User: Which surface of mitomycin resistance protein McrB, from Pseudomonadota, does this helical minibinder cover?

Target: MMPEDSPQQGETGQQRAAGKPAAPDGHGGLASLRNIGKAALADFAVLEIQTIGQLAGQDADHLYLTLCQKTRQRHDPCVHDVFAAAIHQARTGEARNWWCFTPQRKARQQDGSFPVYSPGL

Starting binder: MTFEEFRELLEDAIDRGEDRRIVKSLLRIYVEENGLSELVLRFTNRILDRAASSGYTNYSDYYLDAIFQIAQDALETGDEEELERAFEEFLDNL

Modelled complex:
Amino acid sequence: MMPEDSPQQGETGQQRAAGKPAAPDGHGGLASLRNIGKAALADFAVLEIQTIGQLAGQDADHLYLTLCQKTRQRHDPCVHDVFAAAIHQARTGEARNWWCFTPQRKARQQDGSFPVYSPGL
Amino acid sequence: MTFEEFRELLEDAIDRGEDRRIVKSLLRIYVEENGLSELVLRFTNRILDRAASSGYTNYSDYYLDAIFQIAQDALETGDEEELERAFEEFLDNL
């Protein structure tokens, strides 16, 4: 049984927009990832992440906290969801909309397991 | 104008703190000029209004990226039912 090799959620022939990386040019490939626009590329530059290979080794909690620390501000938690989706795609090749990761992140906010940036720490 | 050119105009207007009515008017013009579904305008307005109703005056660039990605996917497929489903899914997760 291999239920995990089914990347589609709907069997009706419609999926989230697949194959968003239409033509990676070797610019590290980050711009070809789903969800990754100008804001995300700027955040990756702050994090010193330049390639999909580097991204595949990352942890979304760590990236989010590091971004907050380096910019000295608390970012919208959706940024964590964008990082989680990008890491997933870097590891597996599966492109998913970042808001697919939002429910589990909100659950972590409710149970206190979501990372919290505190400027005095 | 191209989708990317319009996205930059809208992002610039938001970054300058333009009145939400101006932002919504820019979006309406773009939708009408490109023959996009009225769903794009309606859902974008709902998302921006929800974001603003919390007392914040700024919009997240990531939310705009998501809206434009959904709209772009719909243009590529022409599937209006999928467009509506995608917007409802996004809105449900805000």
């Amino acid at each position: 049984m291999m239920p995990e090799d089914s990347p589609q959620q709907g069997e009706t022939g419609q999926q989230r927009a697949a194959g968003k990386p239409a033509a990676p040019d070797g610019h590290g490939g980050l711009a070809s990832l789903r969800n990754i626009g100008k804001a995300a590329l700027a955040d990756f530059a702050v994090l010193e992440i330049q390639t999909i290979g580097q991204l595949a080794g990352q942890d979304a909690d760590h990236l989010y906290l590091t971004l907050c620390q380096k910019t000295r501000q608390r970012h919208d938690p959706c940024v964590h969801d964008v990082f989680a989706a990008a890491i997933h795609q870097a590891r597996t090749g599966e492109a998913r909309n970042w808001w697919c990761f939002t429910p589990q992140r909100k659950a972590r906010q409710q149970d206190g397991s979501f990372p919290v940036y505190s400027p005095g720490l | 104008m191209t989708f990317e050119e319009f996205r930059e105009l809208l992002e610039d207007a938001i970054d300058r703190g333009e009145d939400r009515r101006i932002v919504k008017s820019l979006l309406r013009i773009y939708v009408e000029e490109n023959g996009l579904s009225e769903l794009v305008l309606r859902f974008t307005n709902r998302i921006l209004d929800r974001a603003a109703s919390s007392g914040y005056t700024n919009y997240s660039d990531y939310y705009l990226d998501a809206i434009f990605q959904i709209a772009q996917d719909a243009l590529e497929t022409g599937d209006e039912e999928e467009l509506e489903r995608a917007f409802e899914e996004f809105l449900d997760n805000l």

Reply: It covers a patch of helices and loops, with nonpolar target residues A39, V79, V82, W98 and W99 among charged R34, D43, D76 and K106. All structures and outcomes here are computed, with each mutation's effect inferred from a modelled interface rather than measured.

User: With the starting binder as the parent sequence, what does E11D/Y62L/Y63G do?

Reply: E11 forms a salt bridge with target K38. Y62 lies against target A39, A40, C78, V79 and V82 and hydrogen-bonds to D43; Y63 bonds to target D76 and touches C78 and W98. The predicted loss is large, with no reliable pose. Removing both rings probably strips away too much packing.

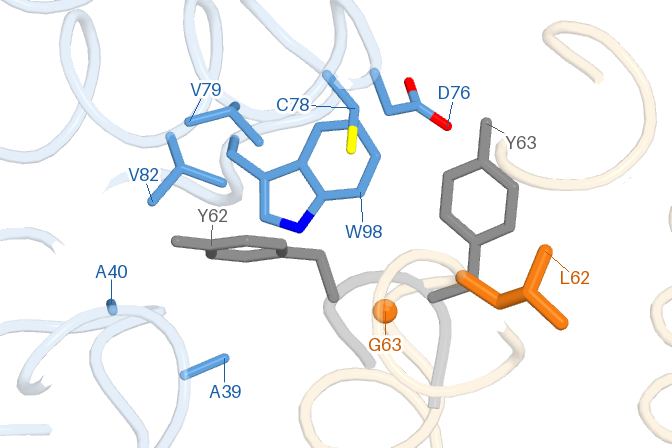
Y62L/Y63G on the parent's pose near target V79 and W98, with old side chains gray, new ones orange and target residues blue. Throughout, dashed lines are the polar contacts of just the one model drawn; some don't hold up in repeat predictions, and the text doesn't count them.

User: What about Y59D/A86D/F90A?

Reply: Only F90 has steady contacts, with target W98 and W99. The mutant comes out far ahead in the prediction and becomes the parent sequence. D59 hydrogen-bonds to target H75 and the D76 backbone, despite nearby acidic D43, while A90 still touches W99. The new bonds may help, but no mutation is isolated.

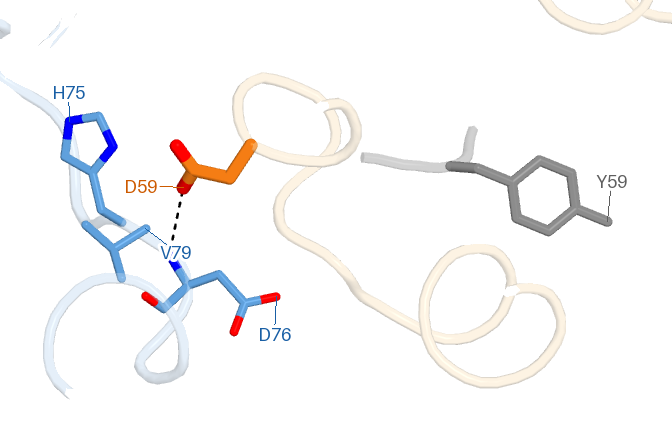
Y59D near target H75, D76 and V79.

User: And R50A/Y56N/Y63H?

Reply: R50 sits near like-charged target K106, Y56 rests along target R74 to P77, and Y63 holds target D76, C78 and W98. The modelled interface deteriorates. N56 bonds to target Q73, and H63 keeps its D76 bond but loses W98, possibly the costly change.

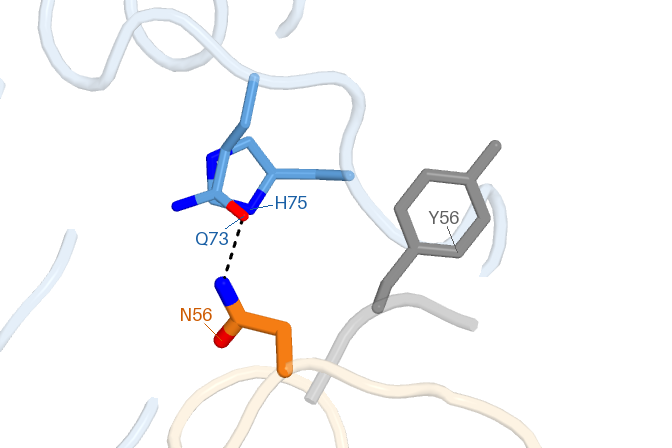
Y56N near target Q73 and H75.

User: How does Y56R/A90R/L94Y fare?

Reply: Y56 lines that same target loop, A90 touches target W99, and L94 both tryptophans. This brings a large predicted loss. R56 finds no steady partner, R90 reaches target W99 and T102, and Y94 leaves the tryptophans for D76. Arginine may suit the spot beside W99 poorly.

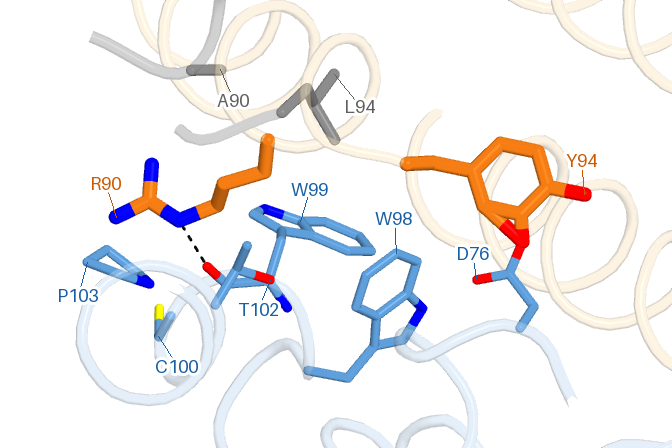
A90R/L94Y near target D76, W99 and T102.

User: What happens with Y63M/A90S?

Reply: Y63 bonds to target D76 and meets C78 and W98; A90 adjoins target W99. The mutant falls behind in the prediction. S90 still touches W99, but M63 retains only C78. Methionine cannot replace tyrosine's hydroxyl, though serine may share the blame.

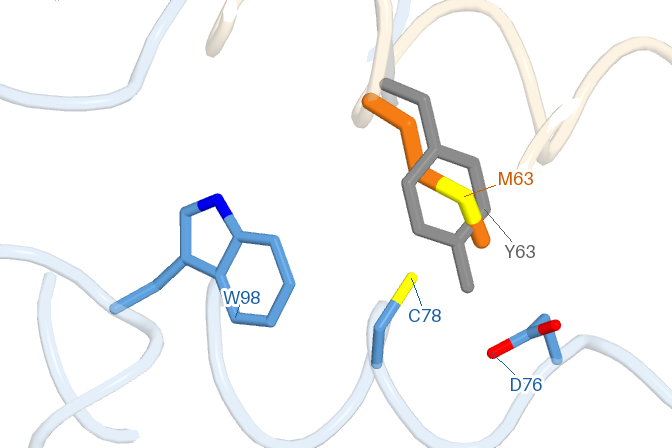
Y63M near target D76, C78 and W98.

User: And D61S/Y62R?

Reply: D61 grazes target A39, while Y62 covers the target's alanine and valine patch and bonds to D43. The result is a predicted loss. R62 forms a salt bridge with D43 but gives up A40 and V82, suggesting that charge pairing cannot replace the ring's coverage.

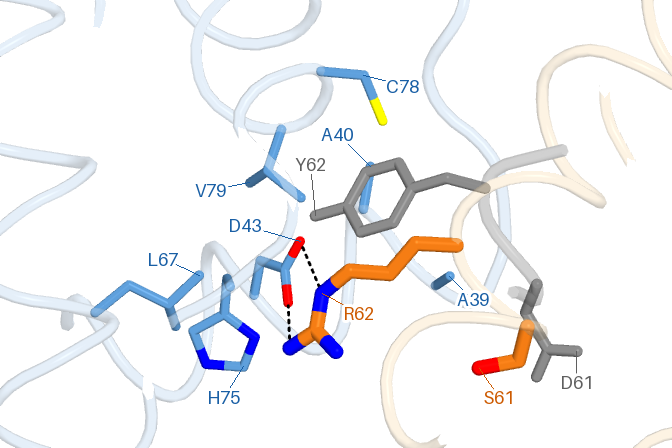
D61S/Y62R near target A39, D43 and V79.

User: What does Y56D/E76R do?

Reply: Y56 lies along target R74 to P77; binder E76 has no steady contact. The modelled interface improves, making this the parent sequence. D56 bonds to target Q73, and binder N58 switches from Q73 to target A39 and D43. That switch also appears in two losing mutants, so the cause is unclear.

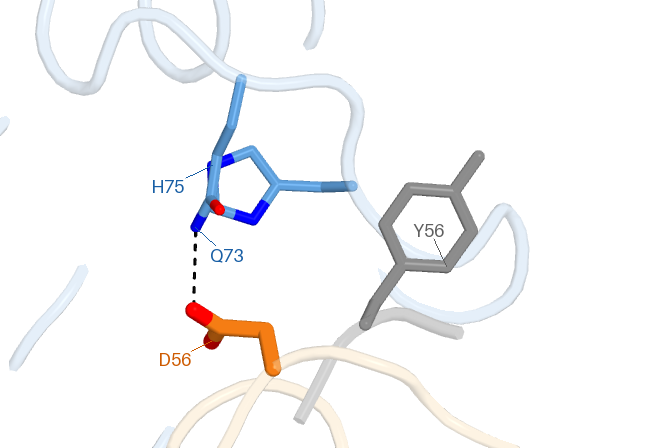
Y56D near target Q73 and H75.

User: What about F43V/S54H/A66T?

Reply: Binder F43 touches target W99, S54 bonds to target D76, and A66 touches target W98. A predicted gain makes this the parent sequence. V43 loses contact, H54 both bonds to and rests against D76, and T66 bonds to W98 while touching both tryptophans. Binder D86, E89 and N93 gain W99 contacts, so the fit there may be closer.

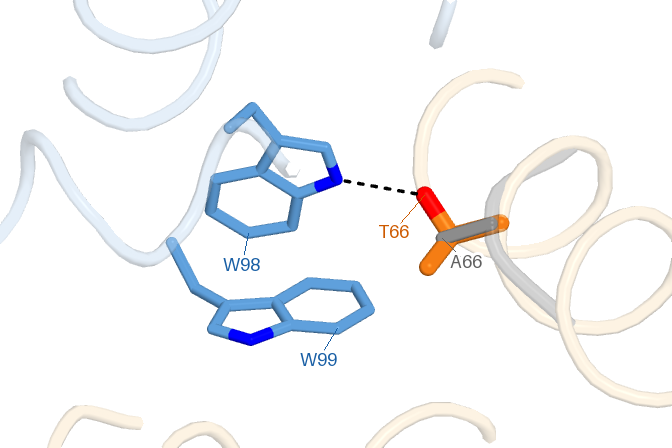
A66T near target W98 and W99.

User: And F68L by itself?

Reply: F68 has no steady target contact. The mutant comes out ahead in the prediction and is carried forward. L68 has no contact either, so the interface does not explain it; the binder's internal packing might.

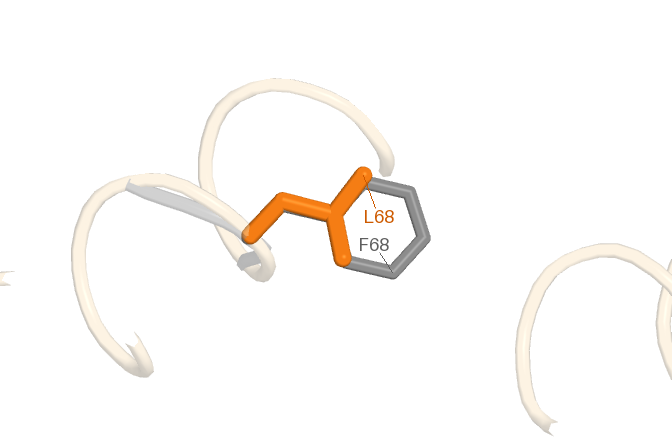
F68L, with no target residue close enough to draw.

User: How does N58A/Y62K/Q69G fare?

Reply: N58 bonds to target A39 and D43, Y62 covers the nonpolar patch, and Q69 touches target R34 and bonds to N35. The modelled interface deteriorates sharply, leaving no dependable pose. Three contact points change together, and glycine may also weaken the helix.

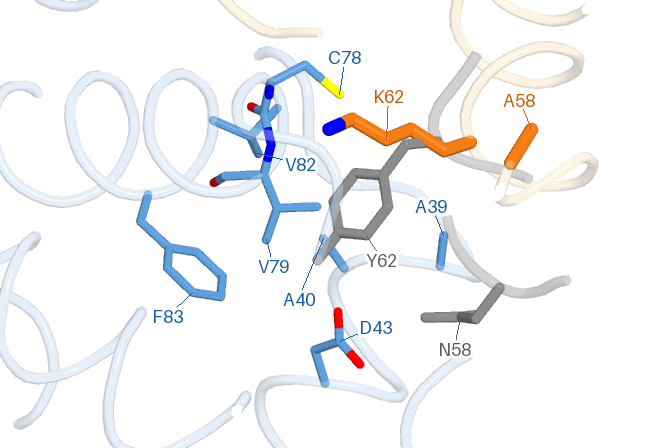
N58A/Y62K on the parent's pose near target A39, D43 and V79.

User: What about D86N?

Reply: D86 bonds to target N97 and, through its backbone, to W99. The prediction is essentially unchanged, and the parent sequence stays. N86 keeps only the backbone bond, so the charge and the N97 bond seem dispensable.

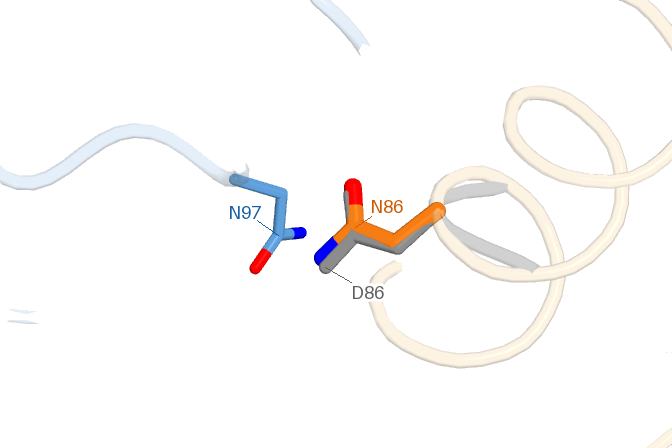
D86N near target N97.

User: And N93D?

Reply: N93 bonds to the target W99 backbone, touches T102 and P103, and makes a backbone bond to K106. This one comes out behind in the prediction. D93 loses the W99 bond, and binder E89 slips off W99. A negative charge may be unwelcome beside backbone oxygens and acidic E89.

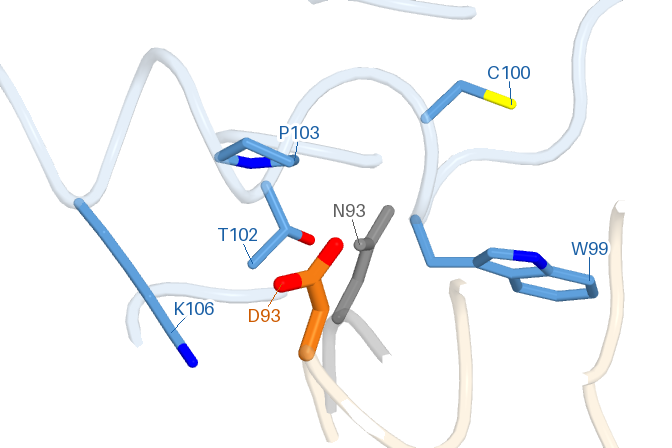
N93D near target W99, T102 and K106.

User: What does D61E/Y62E/E89R do?

Reply: D61 brushes target A39, Y62 spans the patch beside target D43, and E89 touches target W99. A large predicted loss follows, with no trustworthy pose. Glutamate at 62 would put charge against nonpolar residues and acidic D43, a plausible cause.

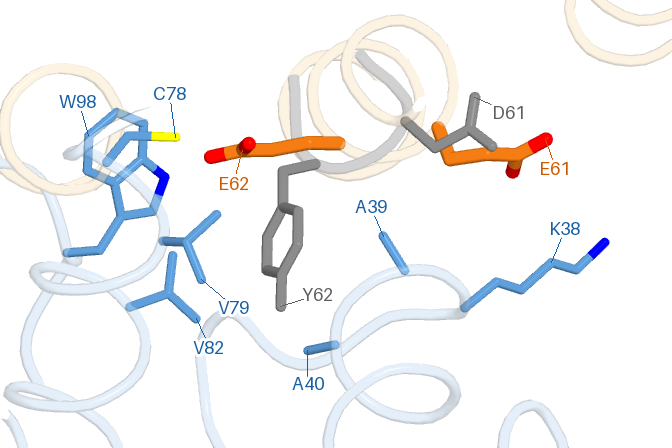
D61E/Y62E on the parent's pose near target A39, V79 and V82.

User: And N34H/Y63H/N93A?

Reply: Binder N34 has no steady contact, Y63 holds target D76, C78 and W98, and N93 sits along target W99, T102, P103 and K106. The mutant lands far behind in the prediction. H63 keeps only its D76 bond, while A93 touches W98, W99 and T102. Lost tyrosine packing may again contribute.

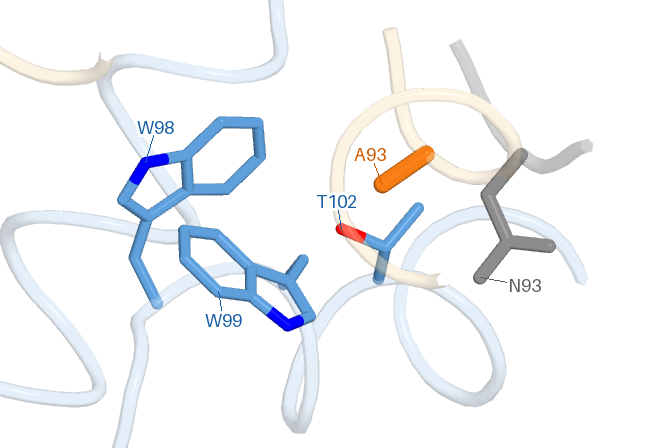
N93A near target W98, W99 and T102.

User: What happens with D59E/Q69E/E89V?

Reply: D59 bonds to target H75 and D76, Q69 to target N35, and E89 rests on target W99. The modelled interface deteriorates greatly. Most contacts survive, but E69 loses the bond to N35's side chain, binder T66 loses packing with W98, and N93 its W99 bond. These small changes explain the size poorly.

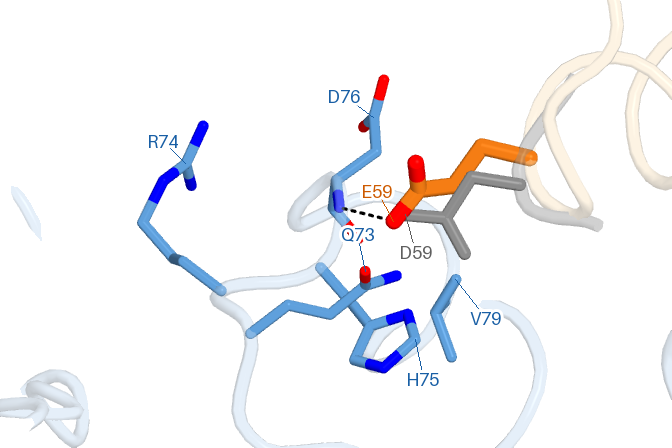
D59E near target H75 and D76.

User: How about T66V/D73Q?

Reply: T66 bonds to target W98, and binder D73 forms a salt bridge with target R34. The predicted loss is large. V66 still touches both tryptophans but has no hydroxyl, and binder Q73 only skims R34 and N97. Either missing polar link could be responsible.

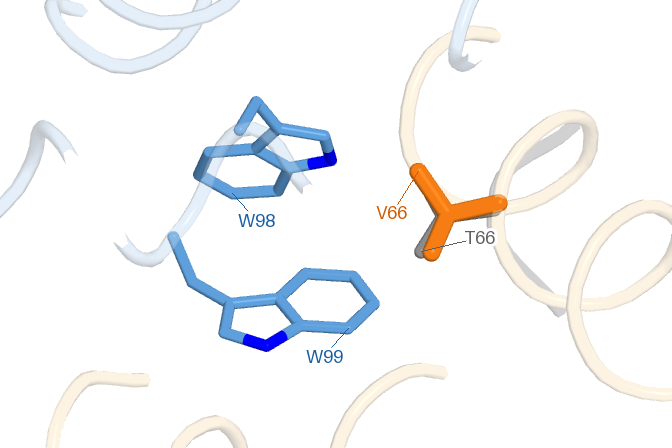
T66V near target W98 and W99.

User: And N93A alone?

Reply: N93 bonds to target W99 and K106 and touches T102 and P103. The prediction holds level, so the parent sequence stays. A93 keeps only T102 and K106. The W99 bond thus looks optional, pointing to charge as the trouble with N93D, and to the other mutations or their combination in N34H/Y63H/N93A.

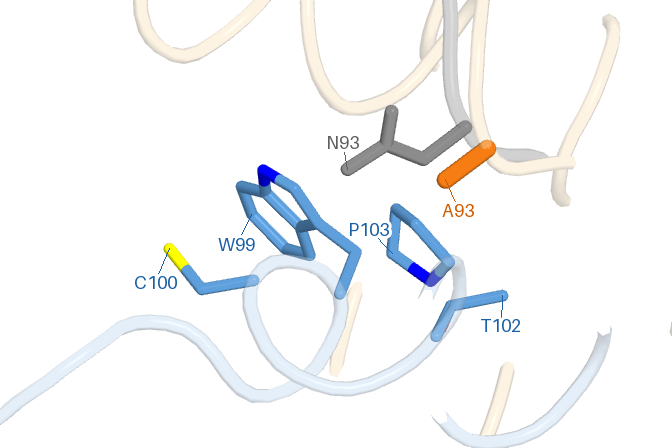
N93A near target W99, T102 and P103.

User: What about A90S alone?

Reply: A90 rests against target W99. The mutant comes out far behind in the prediction. S90 keeps that contact, but binder E89 loses W99 and T66 loses packing with W98. A hydroxyl may disturb this snug, nonpolar spot, although the loss was smaller alongside Y63M in an earlier parent sequence.

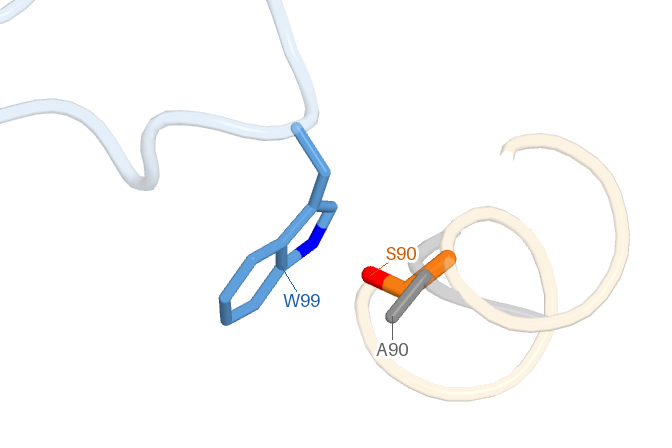
A90S near target W99.

User: And E11Q/Q69Y/N93W?

Reply: E11 now has no steady contact, Q69 engages target R34 and N35, and N93 lies along target W99, T102, P103 and K106. The modelled interface deteriorates badly. Y69 shifts to N35, I36 and G37, while binder residues 66, 89 and 93 lose W99. The bulky rings may pry the surfaces apart.

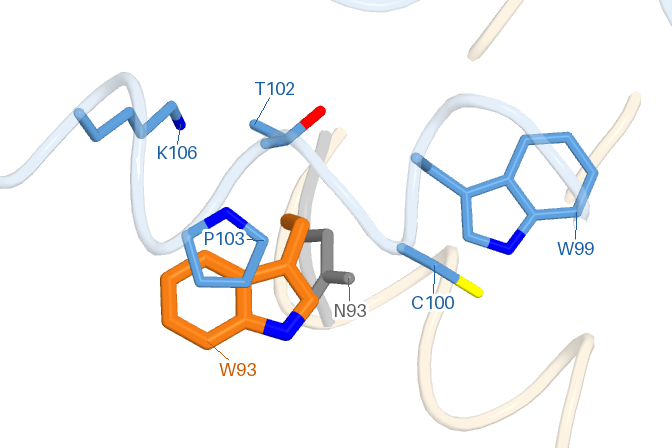
N93W near target W99, P103 and K106.

User: Which design is best overall?

Reply: The parent sequence carrying F43V/S54H/Y56D/Y59D/A66T/F68L/E76R/A86D/F90A, which has a confidently modelled interface and comes out far ahead of the start in the prediction.

Final binder: MTFEEFRELLEDAIDRGEDRRIVKSLLRIYVEENGLSELVLRVTNRILDRAASHGDTNDSDYYLDTILQIAQDALRTGDEEELERDFEEALDNL

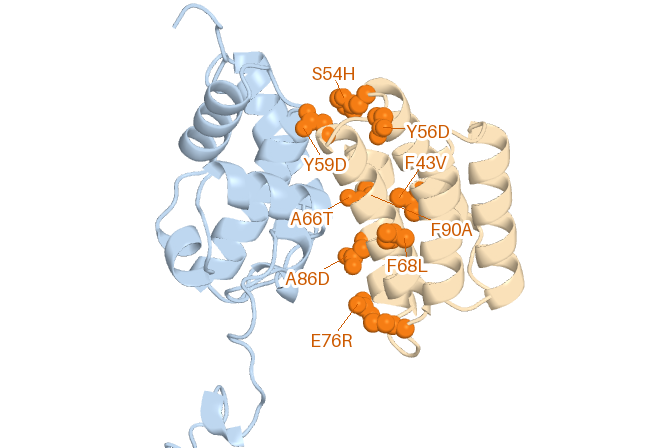
The final complex, with the target pale blue, the binder pale orange and side chains that differ from the start as orange spheres.

User: So what does this target want from a binder?

Reply: The predictions favor two tyrosines on the binder's fourth helix, each pairing a broad ring with a hydrogen bond: Y62 over target A39, A40, V79 and V82, bonding to D43, and Y63 against target C78 and W98, bonding to D76. Every mutant replacing either falls behind, though always with other mutations present.

Beside target W98 and W99, they favor compact side chains, threonine at binder 66 and alanine at 90. Around the rim, they favor polar partners: binder H54 and D59 for the target's H75 and D76 loop, N58 for A39 and D43, Q69 for N35, and D73 for R34. These rim choices and T66 rest on combined mutations.

Binder 86 tolerates asparagine, 93 tolerates alanine, and leucine is favored over phenylalanine at 68, away from the interface. The clearest single changes to avoid are serine at 90 and aspartate at 93; charge at 62 and bulk at 69, 90 or 93 also look unfavorable.